Engineer: The target is a PemK family transcriptional regulator from Bacillaceae, possibly just one domain: MIKTVKRGEVYLANMDTDVQGVLIVQNNRGNLFSPTTIVLEIKDTKIDYFSLRTIDKSRLIKRVGQLSTYQMQQVSENMTAVILGVREPALV

The starting nanobody, numbered sequentially along its chain, is: QVQLVESGGGSAQPGGSLRLSCAVSGSNFIPLYMGWFRQAPGKQRELVARISLTKGTTNYADSVKGRFTISRDNGWNTVYLQSNSLKPEDSAVYYCNVLILDLSDFEGYSYWGQGTQVTVSS

This is the structural model for those sequences.
């Protein structure tokens, strides 16, 4: 049973109808203390920013890797656009 | 840096069975498909059986349907080919093949094993 996950890690997970790759996107404070985590599904060859899911950690089967810091910056920017409906503002 | 380890080949008599295994090792990838191809002397390499590791869908060549069964372990690290009711025409070099999604670039890559000989006596 997988108990500890980190934002940016990728797991295989049982999503009821299918085994899927999932990217952990919940912050690590939440990951430390919650029985659940928040993921984006990886469908086909892409992160599906419309498949944001809260799942019980018991659905996680095994860790298969992690994304780089640079990739996670892109993930965060894309999540901001998709979830908040805005582009990331430029720094002033 | 995906590595494949094939095992389970060898000799059998007609009507016999062999169980082939292919273990995939490495990090930072999602397996998309795993399976087996075979090549007999003078013939082209042909698909024998394939399983989608994330969808569970199986596909078999007509020549092996009902005799061969592809499966995977619970960890999605290894695929097996249970080859029953073997015939002399099943004699070939069997190659493990994997298609993976590389997490560093989100591109698909195909890897092949070195092959293992299956010989069914006539």
């Amino acid at each position: 049973m997988i108990k500890t996950v980190k934002r940016g890690e990728v797991y295989l997970a049982n999503m009821d109808t299918d085994v899927q790759g999932v990217l952990i996107v919940q912050n690590n404070r939440g990951n430390l203390f919650s029985p659940t985590t928040i993921v984006l599904e990886i469908k086909d060859t892409k992160i599906d920013y419309f498949s944001l899911r809260t799942i019980d950690k018991s659905r996680l089967i095994k860790r298969v890797g992690q994304l780089s810091t640079y990739q996670m910056q892109q993930v965060s920017e894309n999540m901001t656009a998709v979830i908040l409906g805005v582009r990331e503002p430029a720094l002033v | 840096q995906v590595q494949l380890v094939e095992s389970g080949g060898g000799s059998a008599q007609p009507g016999g069975s062999l169980r082939l295994s292919c273990a995939v090792s490495g990090s930072n990838f999602i397996p998309l498909y795993m399976g087996w191809f075979r090549q007999a002397p003078g013939k082209q390499r042909e698909l024998v059986a394939r399983i989608s590791l994330t969808k569970g869908t199986t596909n078999y060549a007509d020549s092996v349907k009902g005799r061969f069964t592809i499966s995977r372990d619970n960890g999605w690290n290894t695929v097996y080919l249970q080859s029953n009711s073997l015939k002399p025409e099943d004699s070939a070099v069997y190659y493990c093949n994997v298609l993976i999604l590389d997490l560093s670039d989100f591109e698909g890559y195909s890897y092949w094993g070195q092959g293992t000989q299956v010989t069914v006596s006539s």

How does it sit?

Analyst: Its CDR1 residues Asn28 and Phe29 hydrogen-bond to the backbone of the target's Val64, while CDR2 and framework Trp76 meet the target around Val19. In CDR3, Leu103 lies against the target's Val10, Val64 and Gly65, and Phe106 against Ile42, Ile47 and Leu67. All structures and binding changes here are computed, with no measurement to confirm them.

Engineer: How would L99I, S104D and F106M, all in CDR3, change the interaction?

Analyst: Predicted binding is about the same, so the starting design remains the current lead. Position 99 stays off the target, and Asp104 keeps serine's backbone hydrogen bond to the target's Gln71. Met106 retains only Ile47, but new contacts from the binder's Leu32 and Leu103 may compensate.

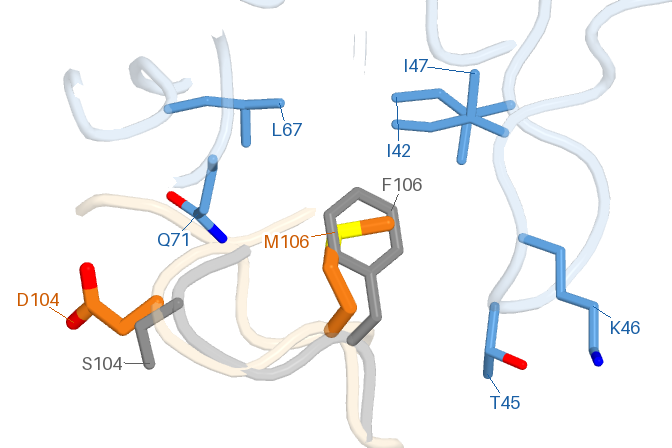
F106M and S104D near the target's Ile47, Leu67 and Gln71, with old side chains gray, new ones orange and target residues blue. The close-ups each come from a single predicted structure, whose polar contacts are dashed; the text follows the consensus of the predictions, so the two can differ.

Engineer: Any binding penalty from P31I in CDR1?

Analyst: None; it's a predicted bonus, and this design becomes the current lead. Neither residue steadily touches the target, so contacts don't explain it. Removing proline's backbone constraint may help the loop settle.

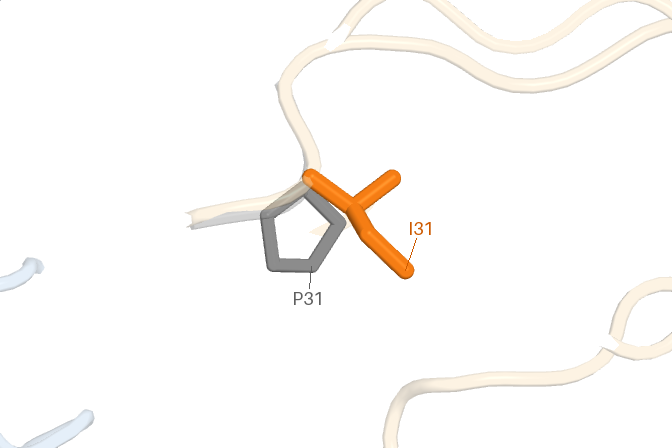
P31I, with no target residue close enough to draw.

Engineer: If L101P in CDR3 were the only difference from the current lead, would binding remain the same?

Analyst: No, it is predicted to fall sharply, with no reliable placement on the target. Leu101 rests against the target's Thr45. Proline probably shortens that reach and may distort the loop carrying Leu103 and Phe106.

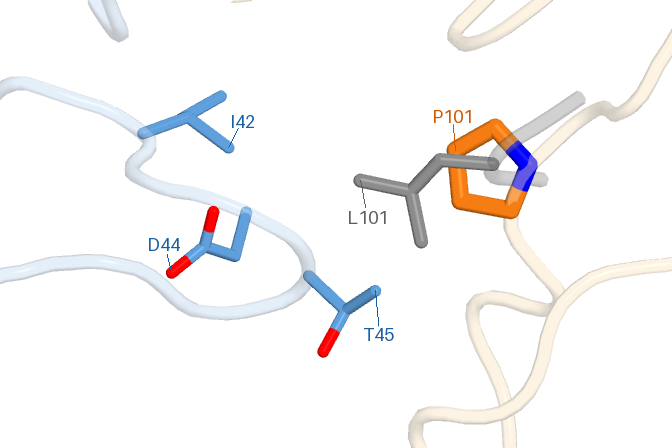
L101P laid onto the earlier pose, near the target's Ile42, Asp44 and Thr45.

Engineer: What would L32R in CDR1, with D102N and S104D in CDR3, do to the interaction?

Analyst: They should strengthen it, by prediction, and all three carry forward. Leu32 grazes the target's Asp44; Arg32 grazes Asp44 and Thr45, bringing positive charge near an acid. Position 102 stays uninvolved, and 104 keeps its backbone bond to Gln71. Charge pairing is plausible, but no mutation is isolated.

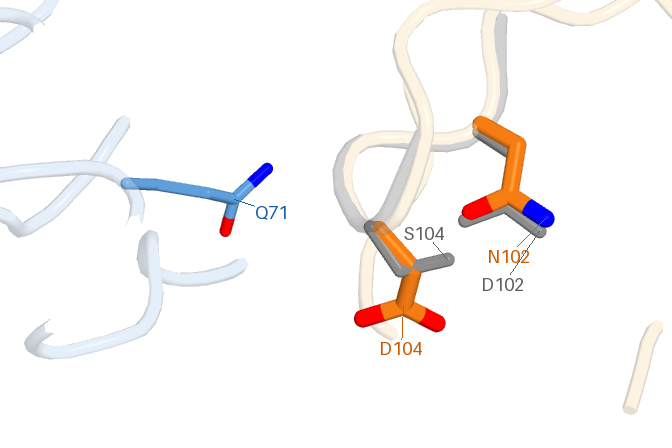
S104D and D102N, with the target's Gln71.

Engineer: Do L103Y and F106Q in CDR3 cost any binding?

Analyst: Yes, a large predicted penalty, and the model cannot place the binder with confidence. Leu103 and Phe106 both cover hydrophobic target surface. Tyrosine may crowd the space by Val10 and Val64, while polar glutamine seems a poor partner for Ile42, Ile47 and Leu67.

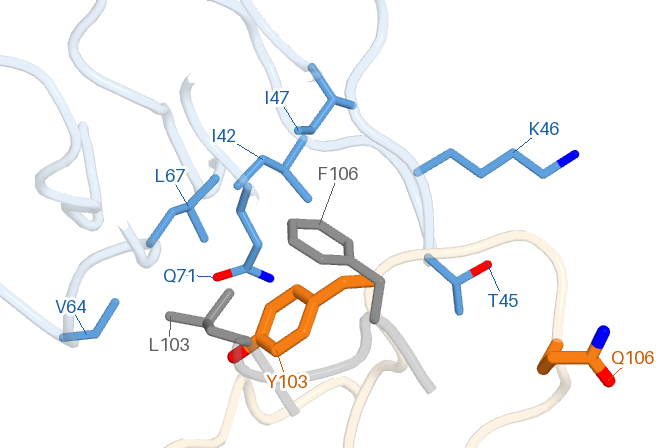
L103Y and F106Q laid onto the earlier pose, near the target's Ile42, Ile47, Val64 and Leu67.

Engineer: With T54S in CDR2, plus D104G and F106W in CDR3, would binding hold steady?

Analyst: No, modelled binding drops steeply. Ser54 trades threonine's contacts with the target's Val19 for a hydrogen bond to Asp18. Gly104 still bonds to Gln71, and Trp106 adds Lys46 to phenylalanine's partners. Despite other gains, the binder's Trp76 loses Val19 and Ile61, and Leu103 loses Val64, suggesting a less favorable fit overall.

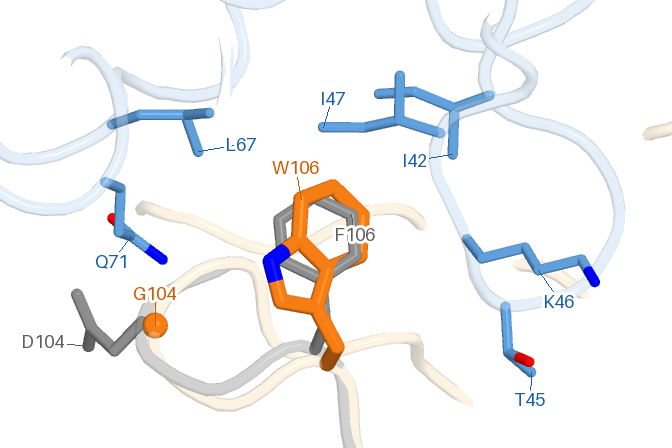
F106W and D104G near the target's Ile42, Lys46, Ile47 and Gln71.

Engineer: How would S52H in CDR2 and E107K in CDR3 affect the interaction?

Analyst: They are predicted to strengthen it, making this the current lead. Neither position steadily contacts the target, before or after. However, the binder's Arg32 now lies against the target's Asp44 and hydrogen-bonds to its backbone, so the benefit may be indirect.

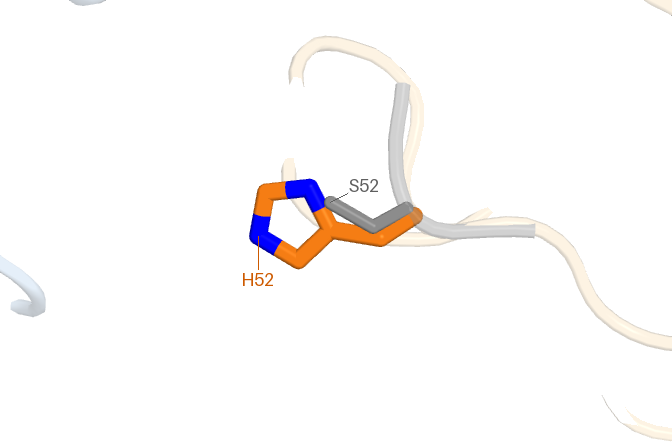
S52H, with no target residue within drawing range.

Engineer: Is there a penalty for I30E in CDR1 with K55N in CDR2?

Analyst: Yes, a heavy computed one, with no dependable binding arrangement. Ile30 sits against the target's Ile42, where burying glutamate's charge would probably be costly. Lys55 only brushes Asp18, though losing its positive charge could contribute.

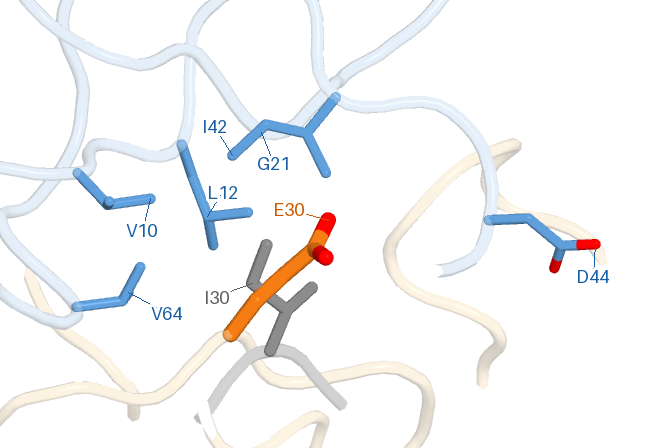
I30E among the target's Val10, Leu12, Ile42 and Val64.

Engineer: If only L103Q in CDR3 were added, would binding stay level?

Analyst: No, the prediction is far weaker, and the docking becomes uncertain. Glutamine could still supply the backbone bond to the target's Gln71, so the likely problem is a polar amide replacing leucine against Val10, Val64 and Gly65.

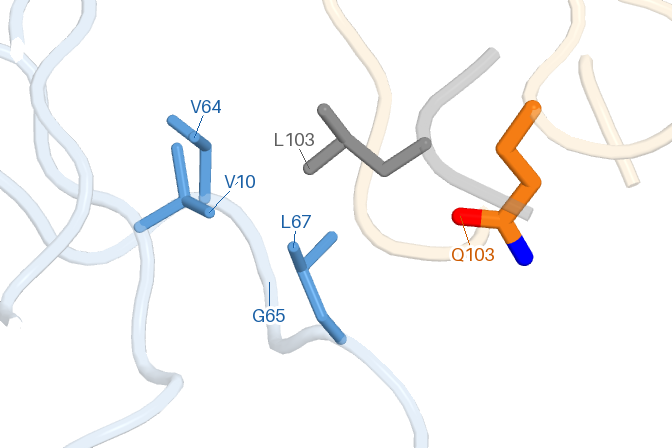
L103Q laid onto the earlier pose, beside the target's Val10, Val64, Gly65 and Leu67.

Engineer: How would F29N in CDR1 and F106L in CDR3 change things?

Analyst: They weaken predicted binding. Phe29 only skims the target's Val64 in the current lead, whereas Asn29 makes a backbone hydrogen bond there. But Leu106 loses Ile42 and merely brushes Ile47, Leu67 and their neighbors. The smaller side chain may underfill that patch.

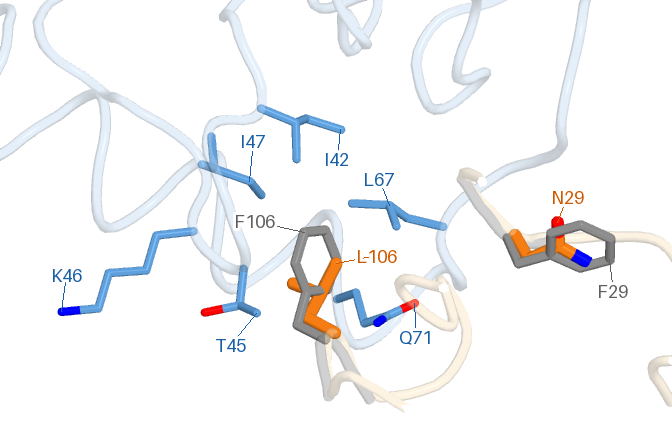
F106L and F29N, with the target's Ile42, Ile47 and Leu67.

Engineer: Any penalty from R32D in CDR1, together with D105H and F106Y in CDR3?

Analyst: Yes, a large one is predicted. Asp32 loses arginine's hold on the target's Asp44, which may repel it, and just grazes Thr45. Position 105 stays marginal at Gln71. Tyr106 hydrogen-bonds to the backbone of Thr45 and Ile47 but gives up Ile42 and Leu67. Added hydrogen bonds need not mean a better design.

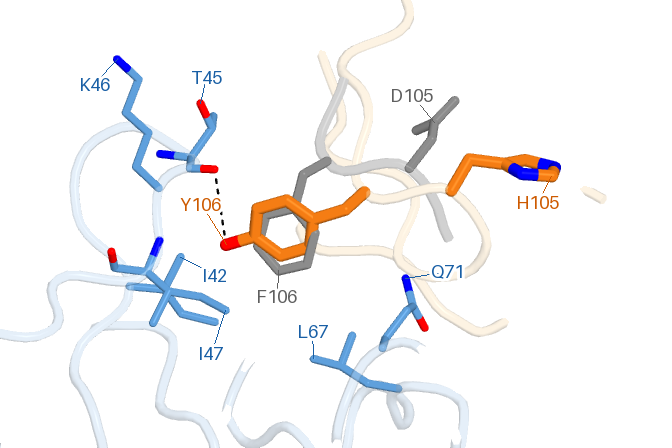
F106Y and D105H near the target's Thr45, Ile47 and Gln71.

Engineer: Would binding be unchanged with S27R in CDR1 and L103P in CDR3?

Analyst: No, it is expected to decrease greatly, and no convincing complex emerges. Ser27 has only a glancing contact with the target's Val64. Proline at 103 is the likelier cause, since it removes leucine's reach toward Val10 and Val64 and constrains the backbone.

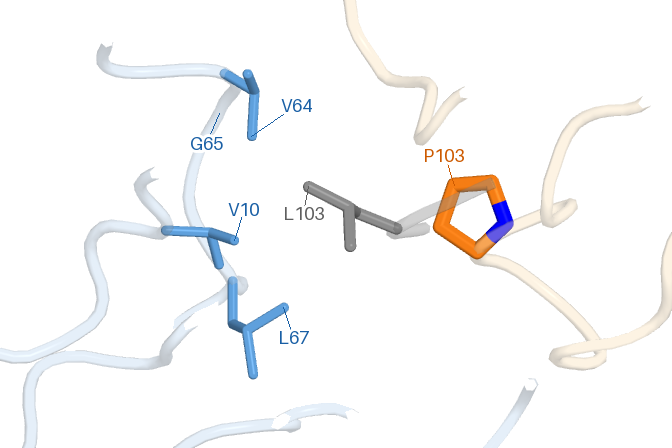
L103P laid onto the earlier pose, by the target's Val10, Val64 and Gly65.

Engineer: What would I30P in CDR1 do to the interaction?

Analyst: It would weaken it severely in the model, leaving the binder's position unresolved. Proline may lose isoleucine's fit against the target's Ile42, or bend the loop that bonds to Val64.

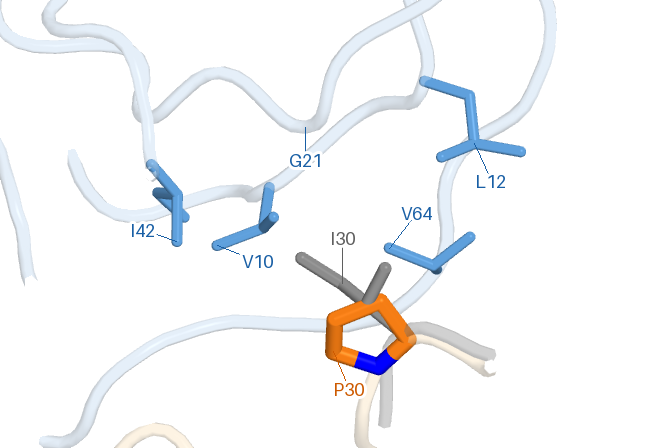
I30P laid onto the earlier pose, near the target's Val10, Ile42 and Val64.

Engineer: Do R32L in CDR1 and G108L in CDR3 carry a penalty?

Analyst: Yes, predicted binding is weaker. Leu108 reaches the target's Thr45, where glycine has no steady contact. Leu32, however, only grazes Asp44 and has no side-chain donor for its backbone. That lost bond may outweigh the new contact.

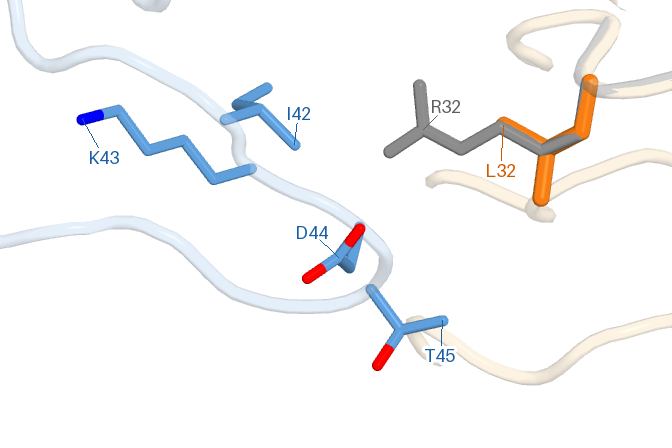
R32L beside the target's Lys43, Asp44 and Thr45.

Engineer: If R32K in CDR1 and D104N in CDR3 were the only differences, would binding remain the same?

Analyst: Yes, about the same by prediction, so the current lead stays. Lys32 keeps the hydrogen bond to the target's Asp44 backbone, and Asn104 keeps the backbone bond to Gln71. A long, positive donor appears sufficient at 32.

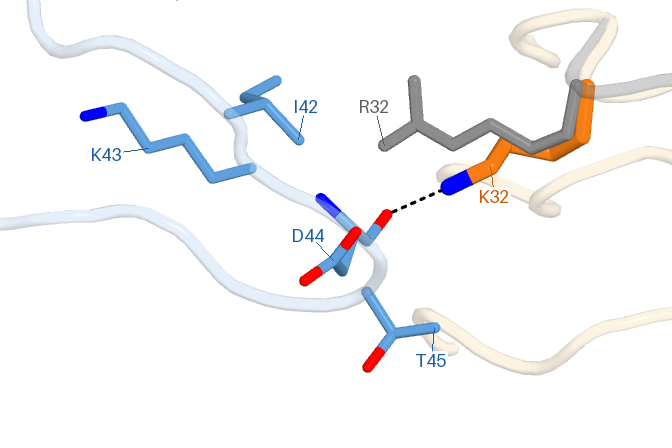
R32K next to the target's Lys43, Asp44 and Thr45.

Engineer: How would N28T and F29W in CDR1, with K55H in CDR2, alter the interaction?

Analyst: Modelled binding is much weaker, without a trustworthy orientation. Asn28 bonds to the backbone of the target's Val64 and Gln66, and shorter threonine may miss Gln66. Phe29 and Lys55 touch Val64 and Asp18 only lightly, but their replacements could share the blame.

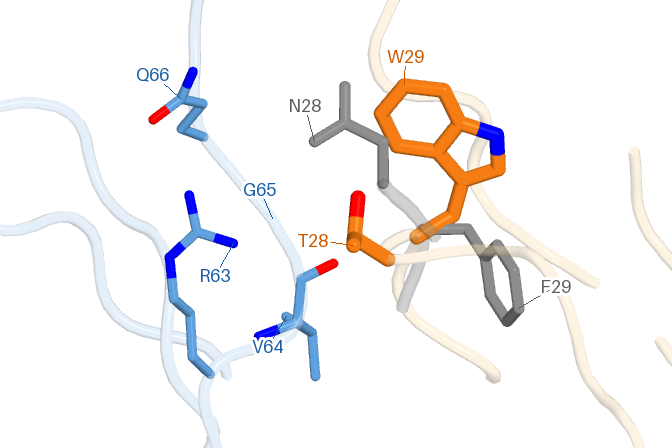
N28T and F29W laid onto the earlier pose, along the target's Val64, Gly65 and Gln66.

Engineer: Any cost from F29G and R32V in CDR1, plus L103Y in CDR3?

Analyst: Yes, a steep predicted cost, with no well-defined complex. Glycine may loosen the loop beside the target's Val64, valine cannot make arginine's bond to Asp44, and tyrosine again replaces leucine by Val10. Their effects cannot be separated.

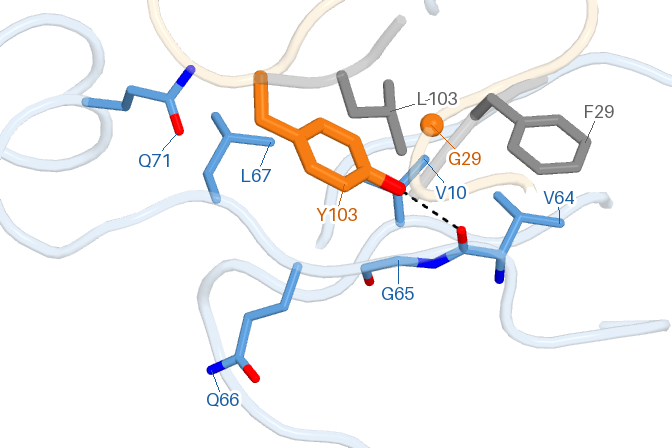
L103Y and F29G near the target's Val10, Val64 and Gly65.

Engineer: Would binding stay the same with T54N in CDR2, and L101Y and F106E in CDR3?

Analyst: No, it falls far in the prediction, and the placement is doubtful. The mutations replace Thr54 at the target's Val19, Leu101 at Thr45, and Phe106 at Ile42, Ile47 and Leu67. Glutamate's charge on that oily patch is a plausible cause, though not isolated.

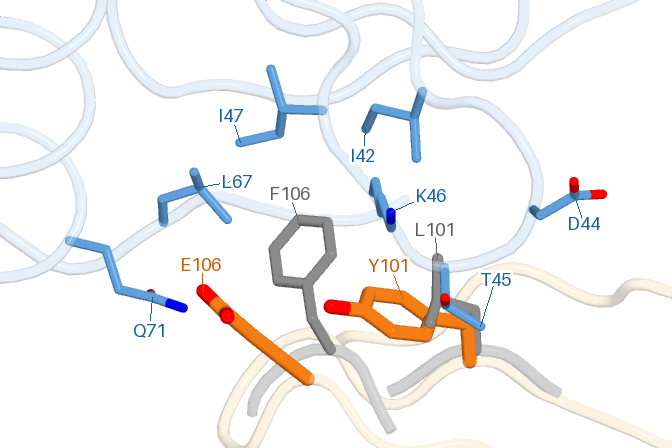
F106E and L101Y laid onto the earlier pose, near the target's Ile42, Thr45, Ile47 and Leu67.

Engineer: Which design comes out best?

Analyst: The one carrying P31I, L32R, S52H, D102N, S104D and E107K. It has a confidently modelled interface and far better predicted binding than the start: QVQLVESGGGSAQPGGSLRLSCAVSGSNFIIRYMGWFRQAPGKQRELVARIHLTKGTTNYADSVKGRFTISRDNGWNTVYLQSNSLKPEDSAVYYCNVLILNLDDFKGYSYWGQGTQVTVSS

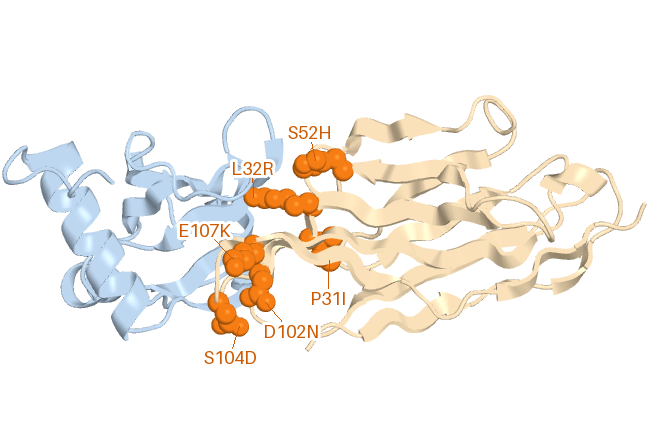
The final complex, target pale blue and binder pale orange, with side chains that differ from the start as orange spheres.

Engineer: What does this target want from a binder?

Analyst: The predictions favor keeping the hydrophobic core: Leu103 against the target's Val10, Val64 and Gly65, Ile30 against Ile42, and Leu101 against Thr45. Phe106 suits the Ile42, Ile47 and Leu67 patch, although methionine is tolerated in one combination, and Trp76 covers Leu12, Val19 and Ile61.

Around that core, they favor Asn28 bonding to the target's Val64 and Gln66, Thr54 at Val19, and arginine or lysine at 32 for Asp44. Position 104 reaches Gln71 through its backbone and accepts serine, aspartate or asparagine. Gains come with mutations at the margins or outside direct contact.

They disfavor proline at 30 or 101 and glutamine at 103. On the evidence of combined mutations, they also argue against glutamate at 30, tyrosine or proline at 103, polar or charged residues at 106, and acidic or hydrophobic residues at 32.